Designing a minibinder against a DUF4240 protein

The target is a DUF4240 domain-containing protein from Microbacteriaceae, or possibly one domain of it: MTETEFYALIDTARPSATPDSPSADPDALREVLSRLPDDVVAAFAAEFRRQLVRLNRWSLWDAGYAAAGGMGDDAFHYFRSWLIGKGAEVVDVALTDPELLVPYLDTDELENELLEYVAEEVLDDRGIEDDENGADLEPTDGEPEGVRFDEETSEERHPKLAAWSAEASSGFGLDV

The starting design is a 74-residue minibinder: DEEELEEMKELAQEFLRYLKGGEYDKAVEQFRKIAEARKKYPGNEEVSKLFRYIRRIFNKVFGSGEWLRRRRRR

The predicted pose of the binder on its target:
């Protein structure tokens, strides 16, 4: 499955293919993949893993850390899935300069855990155990590419993401 | 709706008490309850603001390398 074909399928699970549109809905994606042949669904699952590996970068984690006000390994995994669900254009921004992500960020959610599971669940429902079809066996949560960032200075490196994050979480306080 | 916000405030205060008391497993579970409960009130902007405030605290504590290292130690 080509990258173009992959993101075309992702975009069918979105209200529109534009960068402003929400991350792909797992239920909508399940409906689309349920109509496709076994080998196409398996190729989609393999390409989803390839895209997760492609996004497994310390520089992207650093930016996500600034945007979310902290980001553990699970949150970073689900953030990558969220980005994939935003389509090829937003993924390209994340890989080029994540500081430019601000226009596409969602104040309500930056994680899309379930999106990753859809294709395997479709195959499981068909009674297919497909753990040998991937051309890329690299783990999706292995050692990120690049140099580990200093958490204390993440916001200084990403002033636009930090400003967005502060605005998104502002305006509320609890009495103790 | 004020009743909706008060429900969420009670959940959030319990989360903060668990954090202050060092009951981190309970704090993580309480945050999951908050995240699920806020879905009942999607149009309530004050609930959304409270959730984003609590989520930022959660992310700061549980999304740091220090917490991840502690979780891996005996």
């Amino acid at each position: 499955m080509t990258e173009t074909e992959f993101y075309a399928l992702i975009d069918t699970a979105r209200p529109s293919a534009t960068p402003d549109s929400p991350s792909a809905d797992p239920d909508a994606l399940r409906e689309v993949l349920s109509r496709l042949p076994d080998d196409v669904v398996a190729a989609f699952a393999a390409e989803f893993r390839r895209q997760l590996v492609r996004l497994n970068r310390w520089s992207l984690w650093d930016a996500g850390y600034a945007a979310a006000g902290g980001m553990g390994d699970d949150a970073f995994h689900y953030f990558r899935s969220w980005l994939i669900g935003k389509g090829a254009e937003v993924v390209d921004v994340a890989l080029t300069d994540p500081e430019l992500l601000v226009p596409y960020l969602d104040t309500d959610e930056l994680e899309n855990e379930l999106l990753e599971y859809v294709a395997e669940e479709v195959l499981d429902d068909r009674g297919i155990e497909d753990d040998e079809n991937g051309a890329d066996l690299e783990p999706t949560d292995g050692e990120p590419e690049g140099v580990r960032f200093d958490e204390e200075t993440s916001e200084e490196r990403h002033p636009k993401l930090a400003a967005w994050s502060a605005e998104a979480s502002s305006g509320f306080g609890l009495d103790v | 709706d004020e009743e909706e916000l008060e429900e969420m405030k009670e959940l959030a205060q319990e989360f903060l008490r668990y954090l202050k008391g060092g009951e981190y497993d309970k704090a993580v579970e309480q945050f999951r309850k908050i995240a699920e409960a806020r879905k009942k009130y999607p149009g309530n902007e004050e609930v959304s603001k409270l959730f984003r405030y609590i989520r930022r605290i959660f992310n700061k504590v549980f999304g740091s390398g220090e917490w991840l290292r502690r979780r891996r130690r005996r």

The site on the target combines acidic residues, such as Asp73, Asp108, Glu109, Glu151 and Glu155, with exposed backbone from Ala68 to Met71 and a hydrophobic patch at Phe172 and Leu174. The binder meets it mainly with its third helix and the tail that follows. Nothing here is measured: the structures are computed, and each effect on binding is a judgment drawn from the modelled interface. Each design makes one substitution in the current lead, which at first is the starting sequence.

Would F51Y help or hurt the interaction with the target? It is predicted to help. Binder Phe51, in the third helix, only grazes the target's Asp108, and tyrosine does the same. Adding a hydroxyl while keeping the ring may suit a polar neighbourhood, but no new contact appears to account for the gain. This design becomes the current lead.

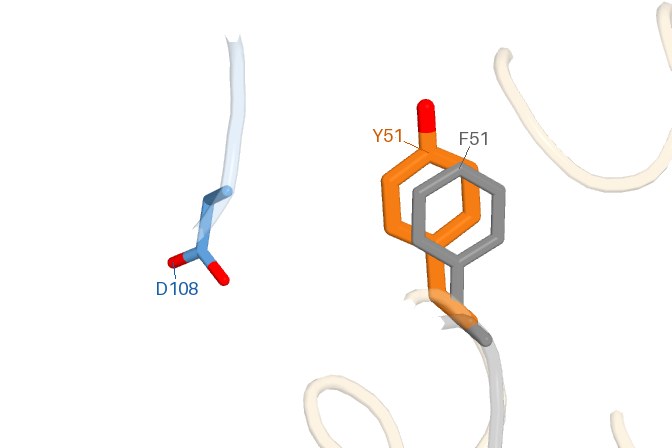
F51Y beside the target's Asp108, with the old side chain in gray, the new one in orange and target residues in blue. Only one of the repeated predictions is pictured each time, with dashes for its possible hydrogen bonds; the description keeps to bonds found in a majority of the models.

Is the R56E variant a stronger binder than the current lead? No, it is predicted to be far weaker. From the third helix, Arg56 forms a salt bridge with the target's Glu155, hydrogen-bonds to Ser165 and rests against Ser169. With glutamate, no reliable binding pose emerges. Reversing the charge probably turns attraction to Glu155 into repulsion, and the shorter side chain may not reach the serines. Arg56 stays.

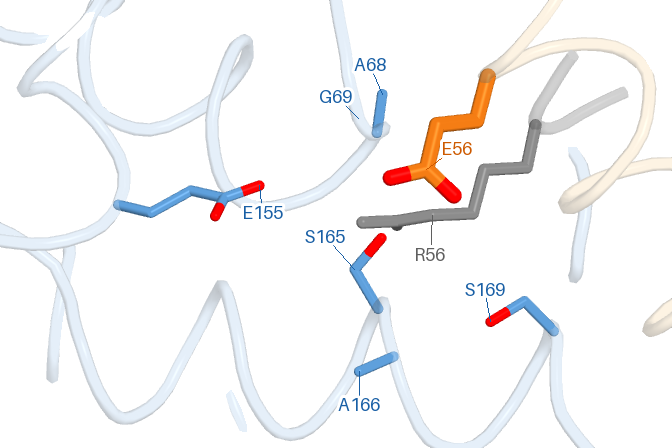
R56E among target residues including Glu155, Ser165 and Ser169.

Will Y53M let the binder engage the target more strongly? No, much less strongly, by prediction. Tyr53, a turn earlier in the same helix, lies against the target's Phe172, whereas the methionine variant cannot be placed with confidence. Methionine is hydrophobic too, but a flexible chain is probably a poor substitute for a broad, rigid ring. The tyrosine is kept.

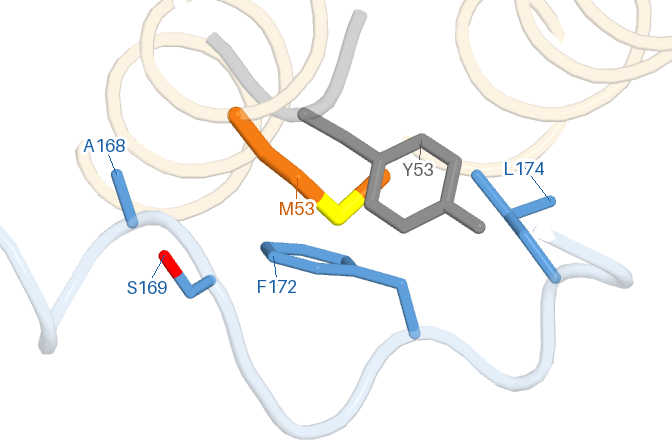
Y53M with the target's Ala168, Ser169, Phe172 and Leu174.

Is F62L harmful or helpful to the complex? The prediction is that it is very harmful. Phe62, near the end of the third helix, merely brushes the target's Gly72, yet with leucine the complex has no dependable arrangement. So faint a contact does not explain the loss. The ring may instead support the binder's own fold, and it remains in place.

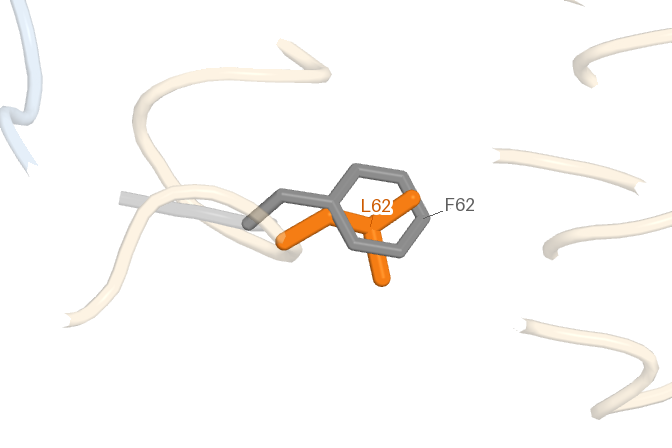
F62L, with no target residue near enough to be drawn.

Would E46D help or hurt? Neither, really, as modelled. Glu46, early in the third helix, just reaches the target's Phe172, and the shorter aspartate has no lasting contact. Binder Lys9 also loses its packing against target Leu174. Neither contact seems to contribute much, and the current lead is unchanged.

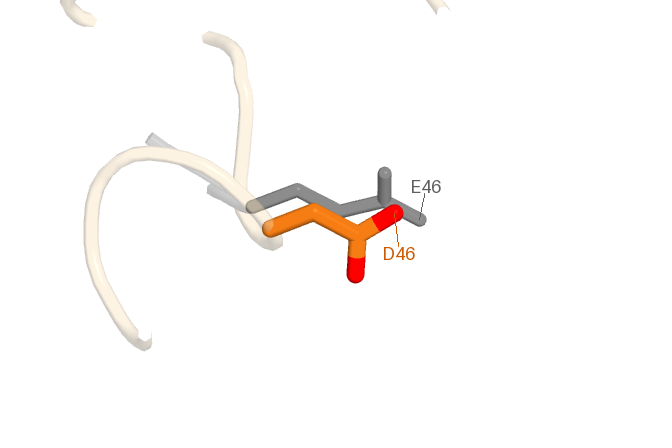
E46D, with no target residue in drawing range.

Is the G21A variant a stronger binder? No, it is expected to be equivalent. Position 21 in the first helix makes no sustained contact with the target as either glycine or alanine. Alanine generally favors a helix more than glycine does, but any such benefit does not show here, so Gly21 is retained.

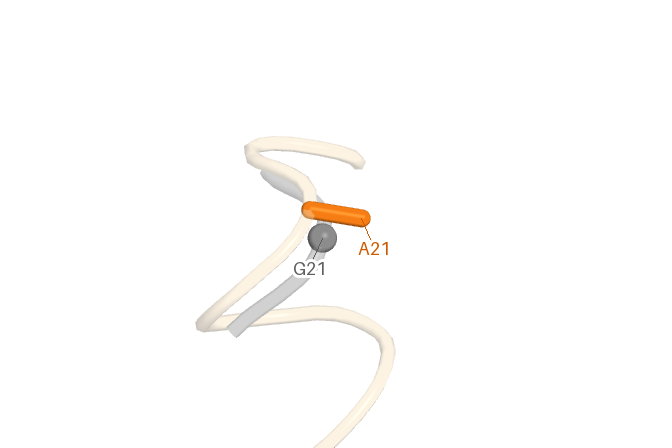
G21A, shown without target residues because none is close.

Will R71H let the binder engage the target more strongly? No, the computed strength is about the same. The tail's Arg71 forms a salt bridge with target Asp73 in the starting model but only skims it in the current lead. Histidine, shorter and mostly uncharged, makes no steady contact. There is apparently little to lose in this pose, and the substitution is not adopted.

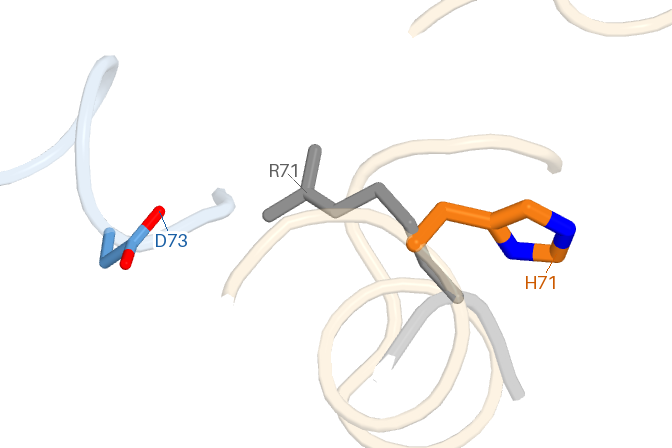
R71H near the target's Asp73.

Is L68R harmful or helpful? Neither; it is predicted to be roughly neutral. Leu68, also in the tail, lightly touches the target's Asp73. Arginine forms a salt bridge with target Glu151, but brings its positive charge close to target Arg148 as well. Attraction and repulsion may cancel, which is why a new salt bridge has to be judged together with its surroundings. Leu68 stays.

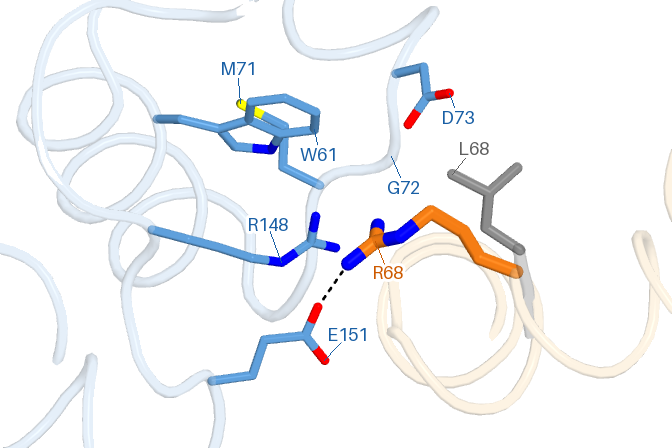
L68R with target residues including Trp61, Asp73, Arg148 and Glu151.

Would S64P help or hurt? It is predicted to hurt badly. Ser64 sits just past the third helix, in marginal contact with the target's Tyr65 and Glu151, and the proline variant finds no convincing pose. Its neighbours in the binder, Gly63 and Gly65, use their backbones to hydrogen-bond to target Met71 and Glu151. Proline's ring restricts the backbone and may prevent the shape this turn needs. The substitution is dropped.

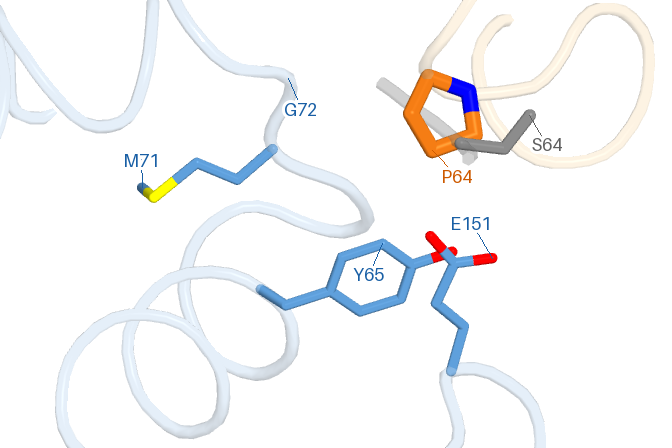
S64P with the target's Tyr65, Met71, Gly72 and Glu151.

Is the L16M variant a stronger binder? No, the two are equivalent in the prediction. Leu16, in the first helix, packs against the target's Leu174 and Val176, while methionine holds no consistent contact. Losing this packing at no evident cost suggests that it is peripheral. The current lead keeps its leucine.

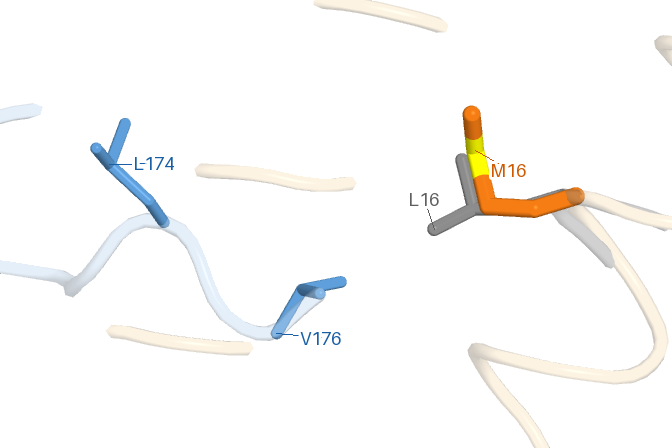
L16M beside the target's Leu174 and Val176.

Will S64D let the binder engage the target more strongly? No, it is expected to bind far less strongly. Where serine grazes target Tyr65 and Glu151, aspartate leaves the binder without a credible pose. As with proline, the turn may not accommodate the new side chain, and a negative charge near Glu151 could add to the trouble. Aspartate is set aside.

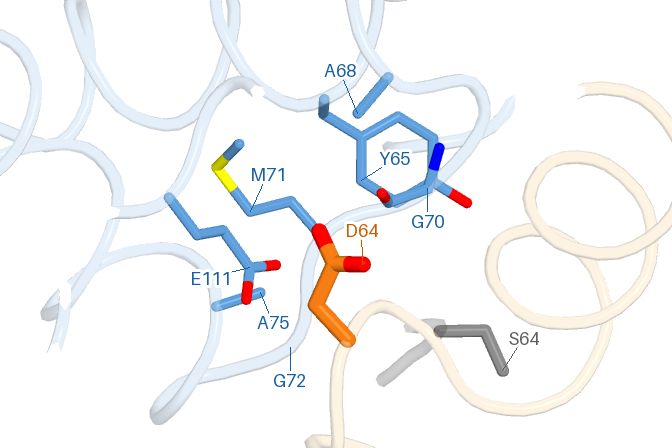
S64D laid onto the earlier design's pose, with target residues including Tyr65, Met71 and Glu111.

Is S48D harmful or helpful? Very harmful, according to the prediction. Ser48, in the third helix, is at the edge of contact with the target's Asp108, and with aspartate no trustworthy complex is modelled. The likely cause is repulsion from Asp108, which is also the salt-bridge partner of binder Arg52. Even a position that hardly touches the target can be sensitive to charge. Ser48 is kept.

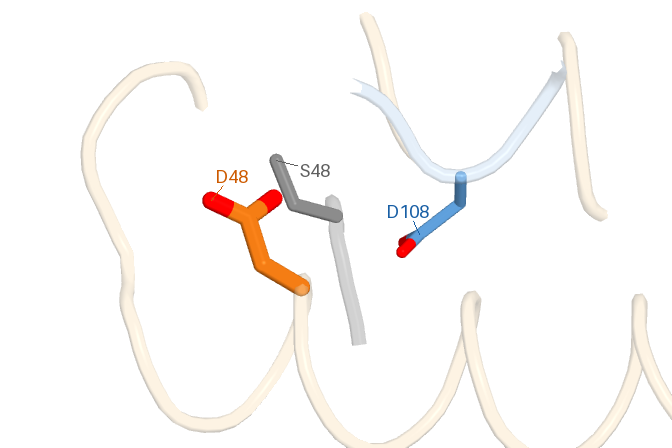
S48D next to the target's Asp108.

Would S64G help or hurt? It is predicted to help a great deal. Glycine touches target Tyr65 and Glu151 as lightly as serine does, so the visible gains lie further along the tail. Binder Leu68 now packs against the target's Trp61 and Tyr65 and forms a backbone-to-backbone hydrogen bond with Asp73, while binder Lys9 lets go of Leu174. Taken with proline and aspartate, this suggests a turn that needs backbone freedom and minimal bulk to lay the tail onto the target. This design, carrying F51Y and S64G, becomes the current lead.

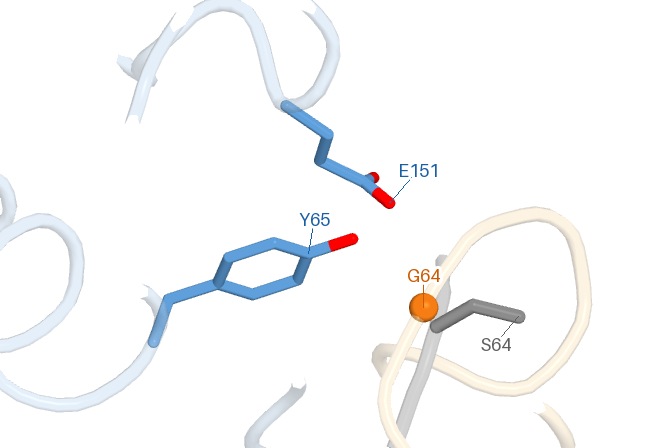
S64G with the target's Tyr65 and Glu151.

Is the E66D variant a stronger binder than the current lead? No, its predicted binding is much weaker. Glu66, in the tail, has no stable contact with the target; aspartate brushes target Asp74 and Tyr78, and the whole pose shifts. Binder Lys9, Arg52 and Gly63 gain contacts with target Phe172, Ala168 and Gly72, respectively. However, binder Arg38 loses its salt bridge to Glu109, Tyr53 leaves Phe172, and Lys60 loses its backbone hydrogen bond to Gly69. Holding the charge closer to the backbone may disturb the turn, and the new contacts seem not to repay the losses. Glu66 remains.

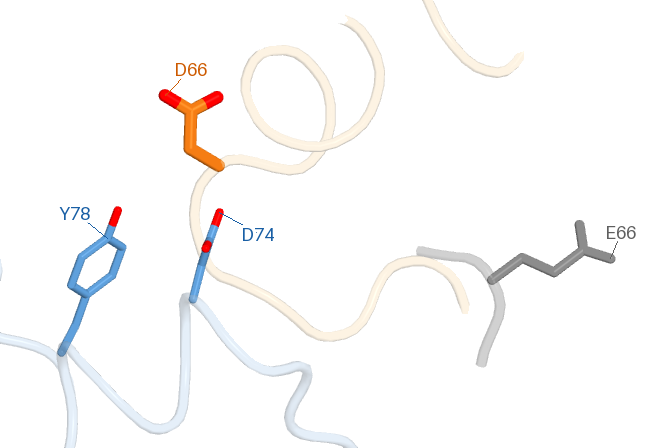
E66D with the target's Asp74 and Tyr78, the old binder laid onto the new pose.

Will V28I let the binder engage the target more strongly? Yes, more strongly, as computed. Position 28 is in the second helix, and neither valine nor isoleucine keeps any contact with the target, so the contacts offer no explanation. The extra carbon might improve packing within the binder. V28I joins the current lead.

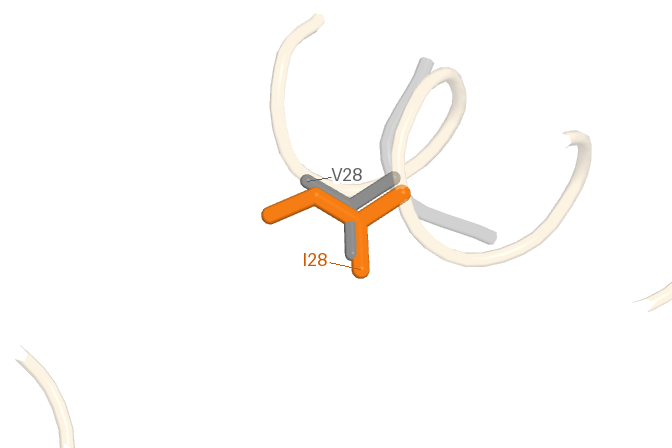
V28I, with no target residue close enough to show.

Is R70E harmful or helpful? It is predicted to be very harmful. Arg70, in the tail, hydrogen-bonds through its backbone to the target's Asp73, and glutamate loses that contact. Binder Leu68 also gives up its packing on Tyr65 and its backbone bond to Asp73, and touches Gly72 instead. Binder Arg56 gains a salt bridge to Glu155 but loses a hydrogen bond to the backbone of Ser165. Glutamate could make the same backbone bond as arginine, so the probable cause is its negative charge pushing the tail from target Asp73 and Asp74. Arg70 stays.

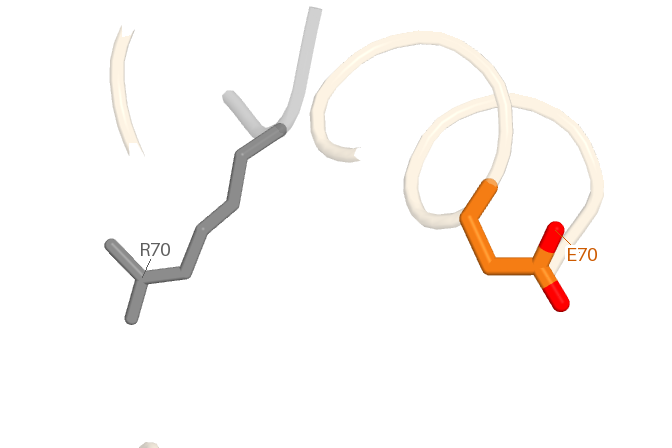
R70E with the old binder laid onto the new pose and no target residue near enough to be drawn.

The best design overall carries V28I, F51Y and S64G, and is predicted to bind far better than the start, with a confidently modelled interface: DEEELEEMKELAQEFLRYLKGGEYDKAIEQFRKIAEARKKYPGNEEVSKLYRYIRRIFNKVFGGGEWLRRRRRR

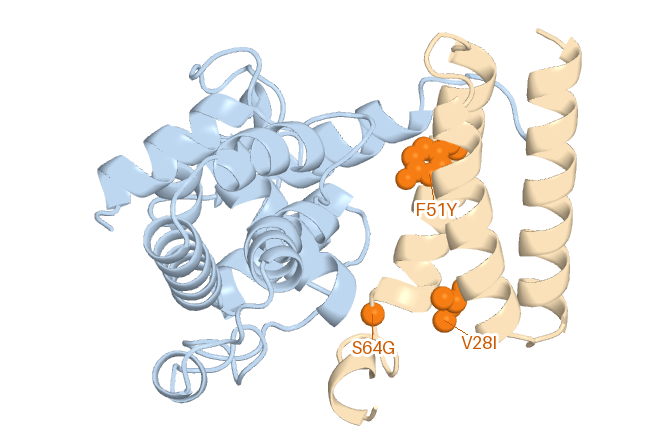
The final complex, with the target in pale blue, the binder in pale orange and the side chains that differ from the start as orange spheres.

What, then, does this target want from a binder? The predictions favor positive side chains facing its acids and exposed backbone. In the final model, binder Arg38 pairs with target Glu109, Arg52 with Asp108, Arg55 with the backbone of Thr107 and Asp108, and Arg56 with Ser165. Binder Lys49 packs on Phe172, while Asn59, Lys60 and Gly63 hydrogen-bond along the target's backbone from Ala68 to Met71. Of these positions, only 56 is tested by substitution.

Beyond the helix, the predictions favor glycine at 64, leucine at 68 to cover target Trp61 and Tyr65, and a basic tail, in which Arg69 reaches target Glu143, Arg70 holds Asp73, and Arg71 and Arg74 pair with Asp74. They also favor aromatic rings at binder positions 53 and 62, tyrosine at 51 and isoleucine at 28, although none of these is a prominent contact in the final model. They argue against acidic side chains at 48, 56, 64 and 70, proline at 64, and shortening Glu66 to aspartate.